The target was a bacterial VOC domain-containing protein.

Target sequence: MRSTVVHFEIPFDEESRAISFYRELFGWEIVEIPETDYWLVNTVPTDEQGRPTEPGINGGMMKRAVPDHVTINYISVVSVDETLQKAESLGGKVIFPKTPIPQMGWFAHIVDTEGNAFGIMEEDPSAP

Starting minibinder: SISKYDAIVIYKKFVEMLLGRYFNDEESKEALKELQELLVEFIKTGDIEYLKKASKIIREVLQ

Structure prediction before any mutation:
């Protein structure tokens, strides 16, 4: 399996300003999930399970939690454990440890050798 | 529609908010457990009301 970028997140400081920018510039569908403070960002259409129906990558938007929160890509991997071990051997740093997502899988955050943060996700229906 | 990746990022956001405030206090630990249970129900049912409950819990813990 290839480890591809499967999701992205874009933080904002002012909600309507950020949402209007992306809607007007690219025509993205941006919809708040009520009461979650999270906005779906669909660059391509999705099916009923939120999966892209065309080539493309979808993401989300949320209020910036800390000044260093910038756009982050999420990469799907076969194994978070193996990816974290390899990332460290290559000079990366784990900044958010392997964390279970019950019945869905695992995620973690890494900073690369250049200071860029990104997320990784492993699908695992048996995750605690 | 809400994808599995959206659910993961929403859950991560809630976990980060709890850890950033009070990493080891009992209220935060109980909130994390309840969030996990609500996420499981959302995954099983697709019912957004579970995510709304989760957000309410986070807001109440953070005041």
């Amino acid at each position: 399996m290839r480890s591809t970028v499967v999701h992205f997140e874009i933080p904002f400081d002012e909600e309507s300003r950020a949402i209007s920018f992306y809607r007007e510039l690219f025509g993205w569908e941006i919809v708040e999930i009520p009461e979650t403070d999270y906005w779906l960002v669909n660059t391509v259409p999705t099916d009923e399970q939120g999966r892209p129906t065309e080539p493309g990558i979808n993401g989300g938007m949320m209020k910036r939690a800390v000044p260093d929160h910038v756009t982050i890509n999420y990469i799907s991997v076969v194994s978070v454990d193996e990816t974290l071990q390899k990332a460290e051997s290559l000079g990366g740093k784990v900044i958010f440890p392997k964390t279970p997502i019950p019945q869905m899988g695992w995620f973690a955050h890494i900073v690369d050798t250049e200071g860029n943060a990104f997320g990784i996700m492993e699908e695992d229906p048996s995750a605690p | 529609s809400i994808s599995k990746y959206d659910a993961i990022v929403i859950y991560k956001k809630f976990v980060e908010m709890l850890l950033g405030r009070y990493f080891n206090d009992e209220e935060s630990k109980e909130a994390l457990k309840e969030l996990q249970e609500l996420l499981v129900e959302f995954i099983k049912t697709g019912d957004i009301e579970y995510l709304k409950k989760a957000s309410k819990i986070i807001r109440e813990v953070l005041q």

All structures and binding outcomes described here were predicted by computer, and none was measured.

## Round 1: I10R/E16R

Carrying I10R/E16R, the binder was predicted to bind less well than the starting design, which remained the baseline. In its first helix, Ile10 had rested against target Tyr38 and Glu16 against target Phe96. Long, positively charged side chains may have suited these aromatic surfaces poorly, but the variant could not be placed reliably enough to tell.

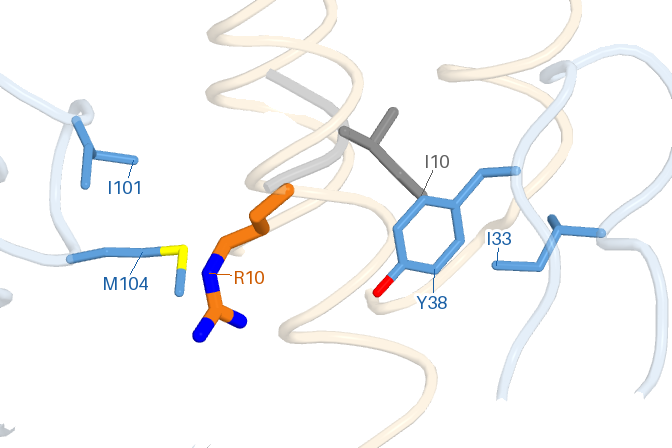
I10R overlaid on the baseline pose near target Ile33 and Tyr38, with the old side chain gray, the new one orange and target residues blue. Throughout, dashed lines are the polar contacts of just the one model drawn; the text goes by what most predictions agree on, which may be fewer bonds.

## Round 2: E16W/I48M

What E16W/I48M produced was weaker predicted binding, and it was dropped. Binder Glu16 had lain against target Phe96, and Ile48, in the third helix, against target Ile33. Tryptophan beside phenylalanine looked reasonable chemically, but no dependable complex emerged, so its bulk and methionine's flexibility both remained possible causes.

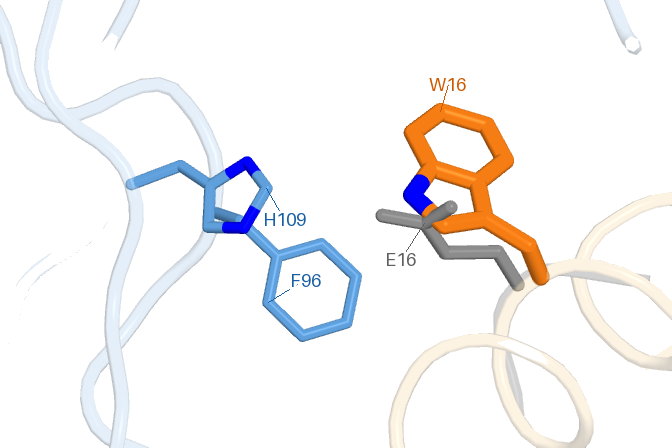
E16W superimposed on the baseline pose, with target Phe96 and His109.

## Round 3: S3L/I8S/Y11H

The S3L/I8S/Y11H variant was expected to bind less tightly than the baseline and was set aside. Binder Ser3 had touched target Gly50, while binder Ile8 and Tyr11 together covered a hydrophobic patch of target Ile101, Met104, Phe107 and Met121. Smaller, polar replacements plausibly covered that patch less well, although the new arrangement was uncertain.

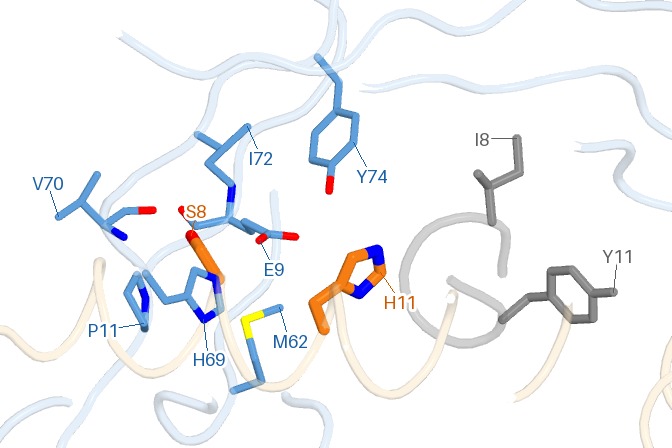
Y11H and I8S overlaid on the baseline pose, with target Glu9, Met62, His69 and Tyr74.

## Round 4: L19F/Q36R/L51K

With L19F/Q36R/L51K, modelled binding was impaired, and the baseline stood. Binder Leu19 had contacted target Phe96, whereas Gln36 only grazed target Pro102, and Leu51 target Ile33 and Thr36. The replacements added a ring and positive charge at these sites, but without a clear binding mode the contacts could not explain the loss.

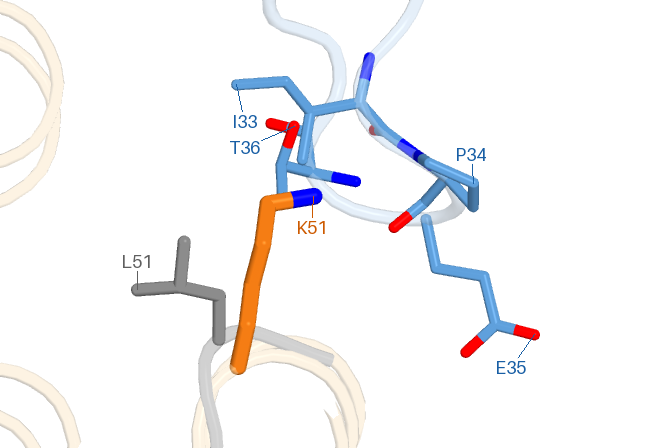
L51K laid over the baseline pose, beside the target loop from Ile33 to Thr36.

## Round 5: Y5F/I43V/L51K

Y5F/I43V/L51K gave weaker computed binding and was not kept. Binder Tyr5, against target Val6, His7 and Met121, lost its hydroxyl, and binder Ile43, against target Met104, lost a methyl group. Either trimming could have mattered, as could the charge at position 51, and the variant's placement was too doubtful to decide.

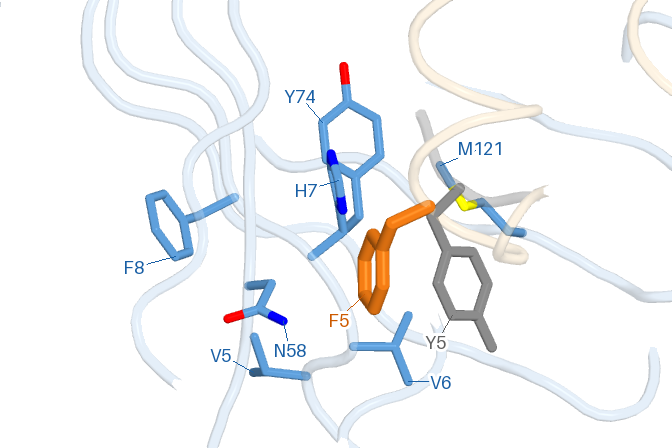
Y5F superimposed on the baseline pose, with target Val6, His7, Tyr74 and Met121.

## Round 6: D6T/I10Q/L51K

The D6T/I10Q/L51K variant was predicted to bind about as well as the baseline, which was retained. Binder Asp6 had hydrogen-bonded to target Tyr38 and touched Leu40, and binder Ile10 had leaned on the same ring. The new contacts could not be trusted, but the tie suggested that Asp6, Ile10 and Leu51 were not indispensable to the starting binder.

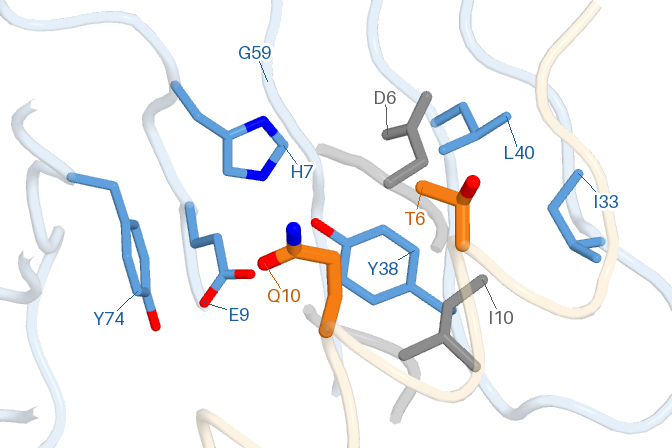
I10Q and D6T, with target His7, Ile33, Tyr38 and Leu40.

## Round 7: I8A/E27K/I43L

Carrying I8A/E27K/I43L, the binder improved in predicted binding and became the new baseline. Its Ala8 still reached target Ile101, Met104 and Met121, as isoleucine had, so a methyl group apparently sufficed and may have let the helix seat more comfortably. In the second helix, Leu43 only brushed target Pro102 and Met104, where isoleucine had rested on Met104, and position 27 made no lasting contact before or after. Alanine was an attractive explanation, but its effect was not isolated.

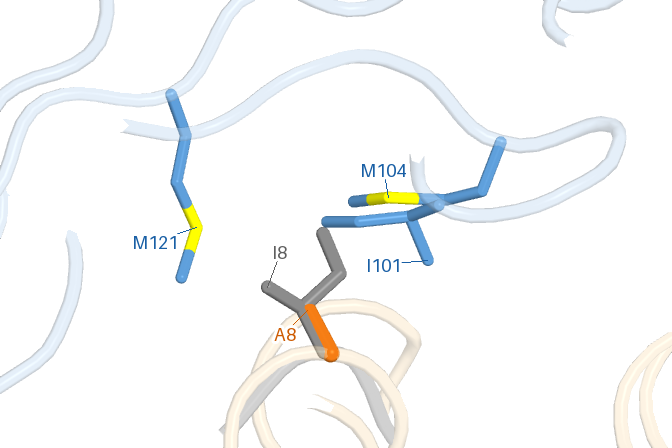
I8A, with target Ile101, Met104 and Met121.

## Round 8: K4R/I10S/V15M

What K4R/I10S/V15M produced was much weaker predicted binding, so it was discarded. Binder Lys4 had lain along target Met104 and formed a salt bridge with Glu123, Ile10 had met target Tyr38, and Val15 had skimmed target Phe96. Arginine preserved the charge, making lost hydrophobic surface at position 10 or added length at 15 plausible causes, though no reliable structure supported either.

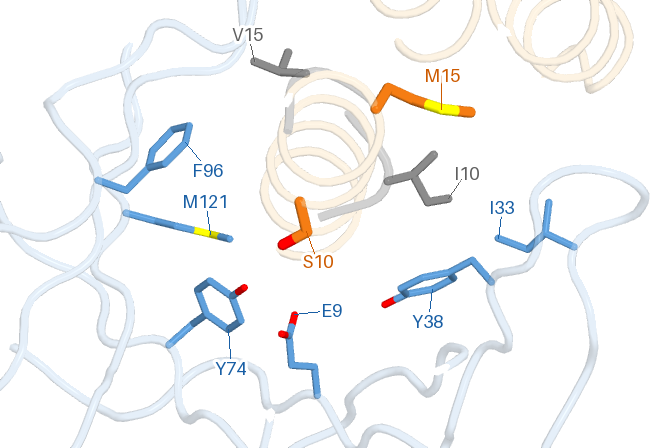
I10S and V15M overlaid on the baseline pose, with target Ile33, Tyr38, Tyr74 and Phe96.

## Round 9: Y5W/Q36G

The Y5W/Q36G variant was expected to match the baseline roughly and was not adopted. Binder Trp5 kept the tyrosine's contacts with target Val6, His7, Met104 and Met121, and touched Glu123 without the former hydrogen bond. Binder Gly36 scarcely reached target Pro102, which glutamine had contacted, and some packing elsewhere against target Leu40, Ile101 and Pro102 lapsed. Position 5 seemed to have room for a larger ring.

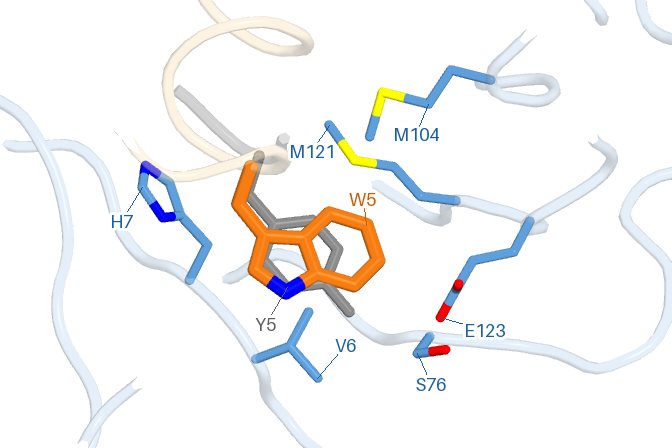
Y5W, with target Val6, His7, Met104, Met121 and Glu123.

## Round 10: I2L/D6S/A8I

With I2L/D6S/A8I, computed binding was severely impaired, leaving the baseline in place. Binder Ile2 had contacted target Ile33 and Leu40, and Asp6 had hydrogen-bonded to target Tyr38. Restoring isoleucine at position 8 returned bulk to a site facing target Ile101, Met104 and Met121. The loss fitted a preference for alanine there, but the pose was unresolved and the other replacements could have contributed.

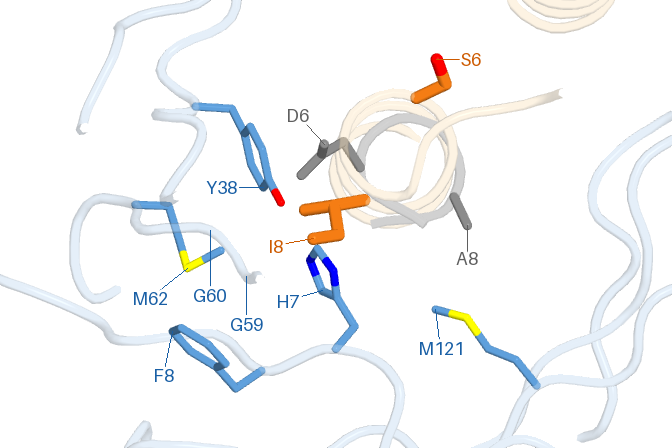
A8I and D6S laid over the baseline pose, with target His7, Tyr38, Met62 and Met121.

## Round 11: Y5F/I10F/L43I

Y5F/I10F/L43I led to weaker modelled binding and was dropped. Binder Phe5 lacked the hydroxyl available for tyrosine's hydrogen bond to target Glu123, and Phe10 put a rigid ring where isoleucine had met target Tyr38. Position 43, lightly touching target Pro102 and Met104, reverted to its starting residue. With the docking uncertain, these effects could not be separated.

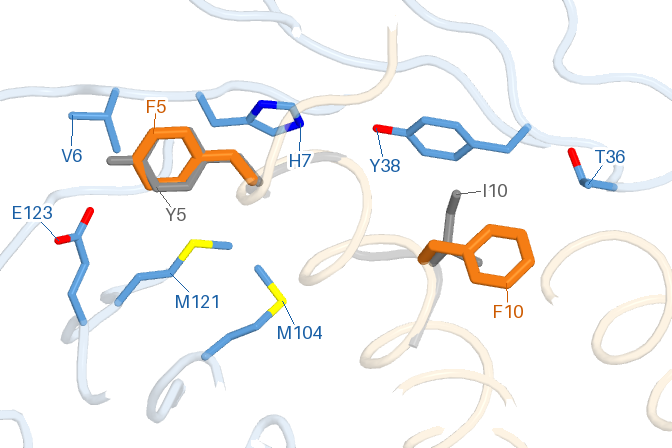
Y5F and I10F, with target Val6, His7, Tyr38 and Glu123.

## Round 12: K4Y/A8Q/L39K

The K4Y/A8Q/L39K variant was predicted to bind far less tightly than the baseline and was not kept. The binder lost the charge that had paired with target Glu123, and gained a longer, polar residue facing target Ile101, Met104 and Met121. Lysine also replaced a leucine resting on target Pro102. Each was a plausible cost, although no credible complex was obtained.

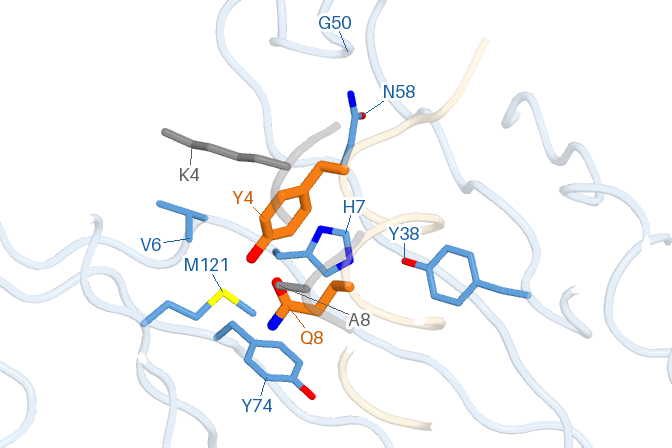
K4Y and A8Q superimposed on the baseline pose, with target Val6, His7, Tyr74 and Met121.

## Round 13: Y5H/E16D/L43K

Carrying Y5H/E16D/L43K, the binder was greatly impaired in predicted binding, and the baseline held. Histidine offered less surface than Tyr5 had to target Val6, His7, Met104 and Met121, aspartate shortened the reach toward target Phe96, and lysine brought charge near target Pro102 and Met104. Poorer hydrophobic contact was a reasonable inference, but the variant found no well-defined position.

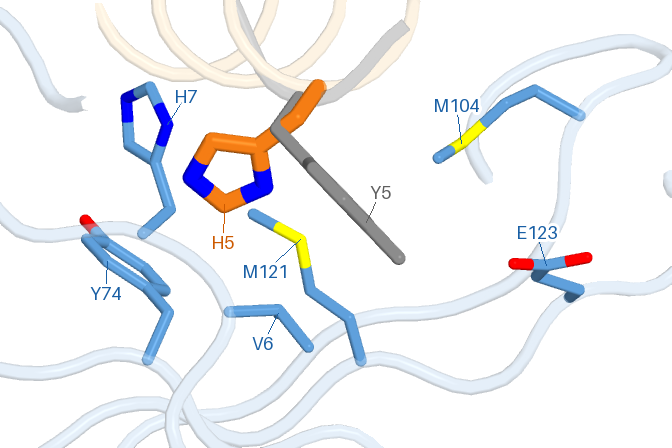
Y5H overlaid on the baseline pose, with target Val6, His7, Met104, Met121 and Glu123.

## Round 14: S3P/L43I

What S3P/L43I produced was much tighter predicted binding, and both replacements entered the baseline. The binder shifted on the target. Its Pro3 lay against target Gln49, where serine had touched Gly50, and its Ile43 settled against target Ile101 and Pro102, replacing leucine's glancing contacts.

The backbones of binder Lys4 and Tyr5 now hydrogen-bonded to the backbone of target Gln49, while binder Ser1 released target Glu48 and Lys4 lost its salt bridge to target Glu123. Proline restricts the backbone and may have organized the start of the first helix for this pairing. L43I had also appeared in the unsuccessful round 11, but neither replacement was tested alone.

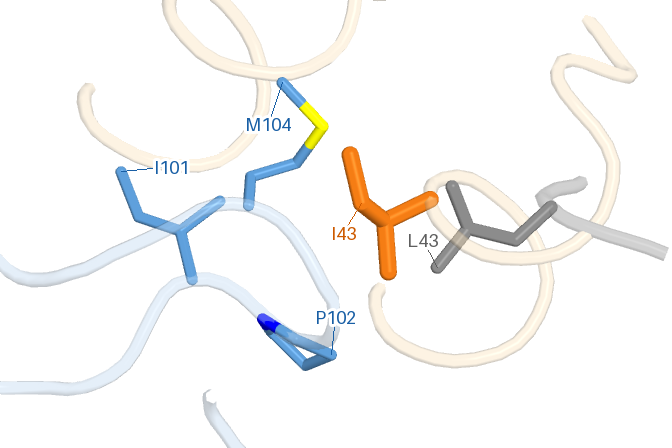
L43I, with the old binder laid onto the new pose beside target Ile101, Pro102 and Met104.

## Round 15: I10N/K13F/E16L

The I10N/K13F/E16L variant was expected to bind far more weakly than the new baseline and was discarded. In the shifted pose, binder Ile10 had nestled among target Ile33, Tyr38 and Leu40, and Lys13 had run along target Glu9, Tyr38 and Met62. Binder Glu16 had hydrogen-bonded to target Tyr74 and His109, which a leucine side chain could not do. Asparagine in the hydrophobic site was also a likely liability, though the new geometry remained undetermined.

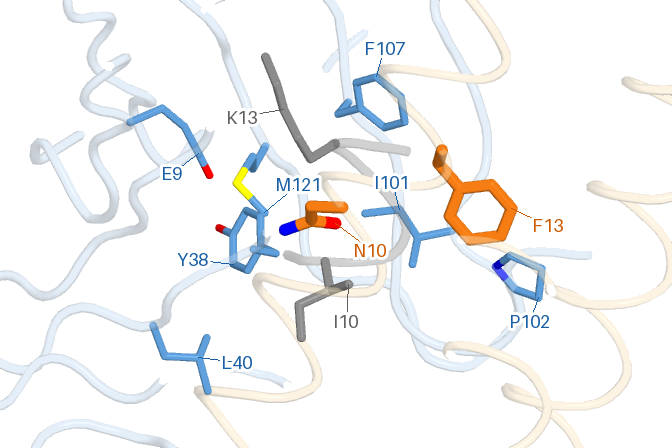
K13F and I10N laid over the baseline pose, with target Glu9, Tyr38, Leu40 and Phe107.

## Round 16: D6N/K12M/K13Y

With D6N/K12M/K13Y, modelled binding improved, and this design became the baseline. Binder Met12 gave up lysine's salt bridge to target Glu9 and hydrogen bond to Tyr74, but stayed against target Tyr74, Phe107 and Met121 and added Ile101. An uncharged chain may have suited that largely hydrophobic site better.

Binder Tyr13 retained target Glu9, Tyr38 and Met62 as neighbours and reached His69, while binder Asn6 stayed on target Leu40 and gained a backbone hydrogen bond with Gln49. Elsewhere in the binder, Lys4 gained a hydrogen bond to target Gln103, Glu16 lost its bonds to target Tyr74 and His109, and Ile2 left target Ile33. The credit belonged to the combination.

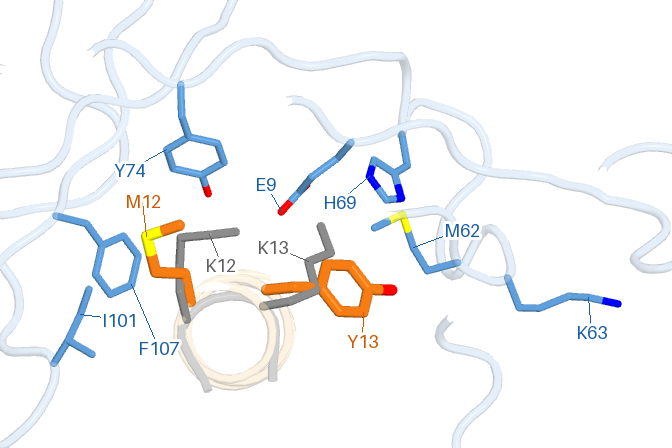
K12M and K13Y, with target Glu9, Met62, His69, Tyr74, Ile101 and Phe107.

## Round 17: K4Y/K52Y

K4Y/K52Y resulted in much weaker computed binding and was rejected. Binder Tyr4 still touched target Met104 but lost the hydrogen bond to Gln103, and Tyr52 stayed against target Pro34 and Glu35 without the salt bridge to the latter. Binder Asn6 also lost its backbone bond to target Gln49, Ile10 left target Leu40, and Glu16 approached the like-charged target Glu9. The rings apparently could not compensate for the lysines' polar interactions.

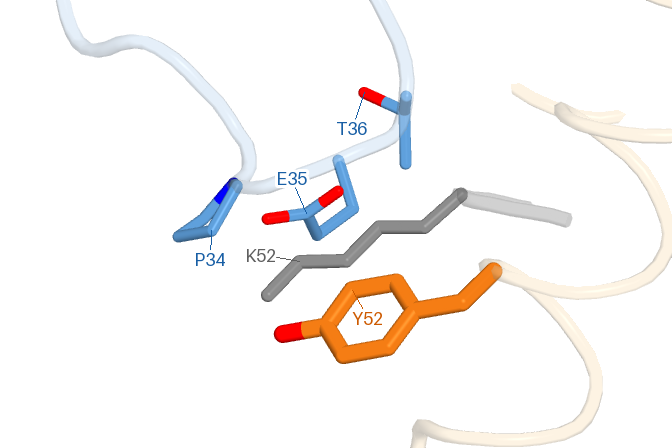
K52Y, with target Pro34, Glu35 and Thr36.

## Round 18: V9L/E16V/R21K

The V9L/E16V/R21K variant was predicted to bind about as tightly as the baseline, which stayed. Binder Leu9 added target Met121 to its contact with His7, Val16 added target Phe107 to Phe96 and His109, and position 21 still had no steady partner. However, the hydrogen bonds from binder Lys4 to target Gln103 and from binder Asn6 to target Gln49 disappeared, perhaps offsetting the extra packing.

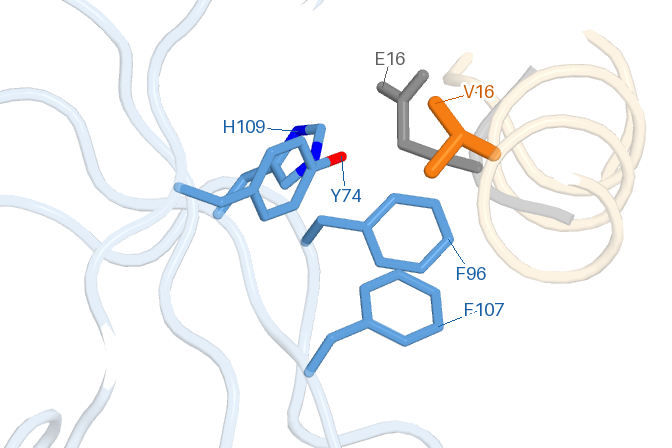
E16V, with target Tyr74, Phe96, Phe107 and His109.

## Round 19: V15A/E16Y/K52N

Carrying V15A/E16Y/K52N, the binder fell far below the baseline in predicted binding and was not retained. Alanine shortened a side chain that had met target Phe107, tyrosine added bulk beside target Phe96 and His109, and asparagine removed the charge paired with target Glu35. No trustworthy pose emerged, but as in round 17, losing binder Lys52 accompanied a large decline.

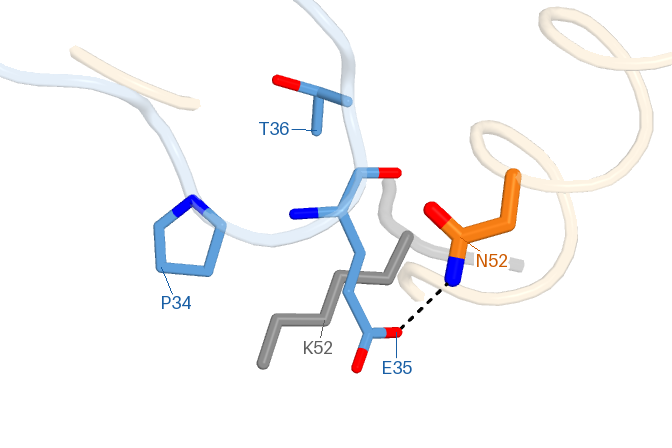
K52N, with target Pro34, Glu35 and Thr36.

## The best design

The best design came from round 16. It carried S3P/D6N/I8A/K12M/K13Y/E27K relative to the start, with position 43 back at isoleucine, and was predicted to bind far better through a confidently modelled interface.

Final sequence: SIPKYNAAVIYMYFVEMLLGRYFNDEKSKEALKELQELLVEFIKTGDIEYLKKASKIIREVLQ

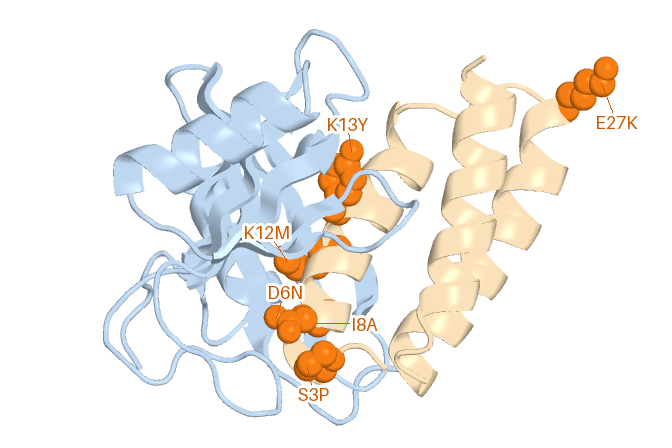
The whole final complex, with the target pale blue, the binder pale orange and side chains that differ from the start as orange spheres.

## What this target wants

The predictions favored an interface carried by the binder's first helix, although preferences at single positions remained inferences because replacements always came in groups. At the head of that helix they favored Pro3, with the backbones of Tyr5 and Asn6 bonded to target Gln49 and Lys4 bonded to target Gln103. Along it, they favored a small alanine at position 8 against target Met104, and isoleucine at 10 among target Ile33, Tyr38 and Leu40. Methionine at 12 suited the site formed by target Tyr74, Ile101, Phe107 and Met121, and tyrosine at 13 reached target Met62 and His69. On the flanks, binder Tyr11 and Ile43 supplied hydrophobic contact with target Ile101 and Pro102, and binder Lys52 a positive charge for target Glu35.

The predictions generally disfavored combinations that put larger or polar residues at binder position 8, replaced Ile10, placed a bulky ring at 16, or removed Lys4 or Lys52. Tryptophan at 5, leucine at 9 and valine at 16 were tolerated without gain. Not every salt bridge needed preserving, since those to target Glu123 and Glu9 were lost in designs that gained packing and backbone hydrogen bonds and were predicted to bind more tightly.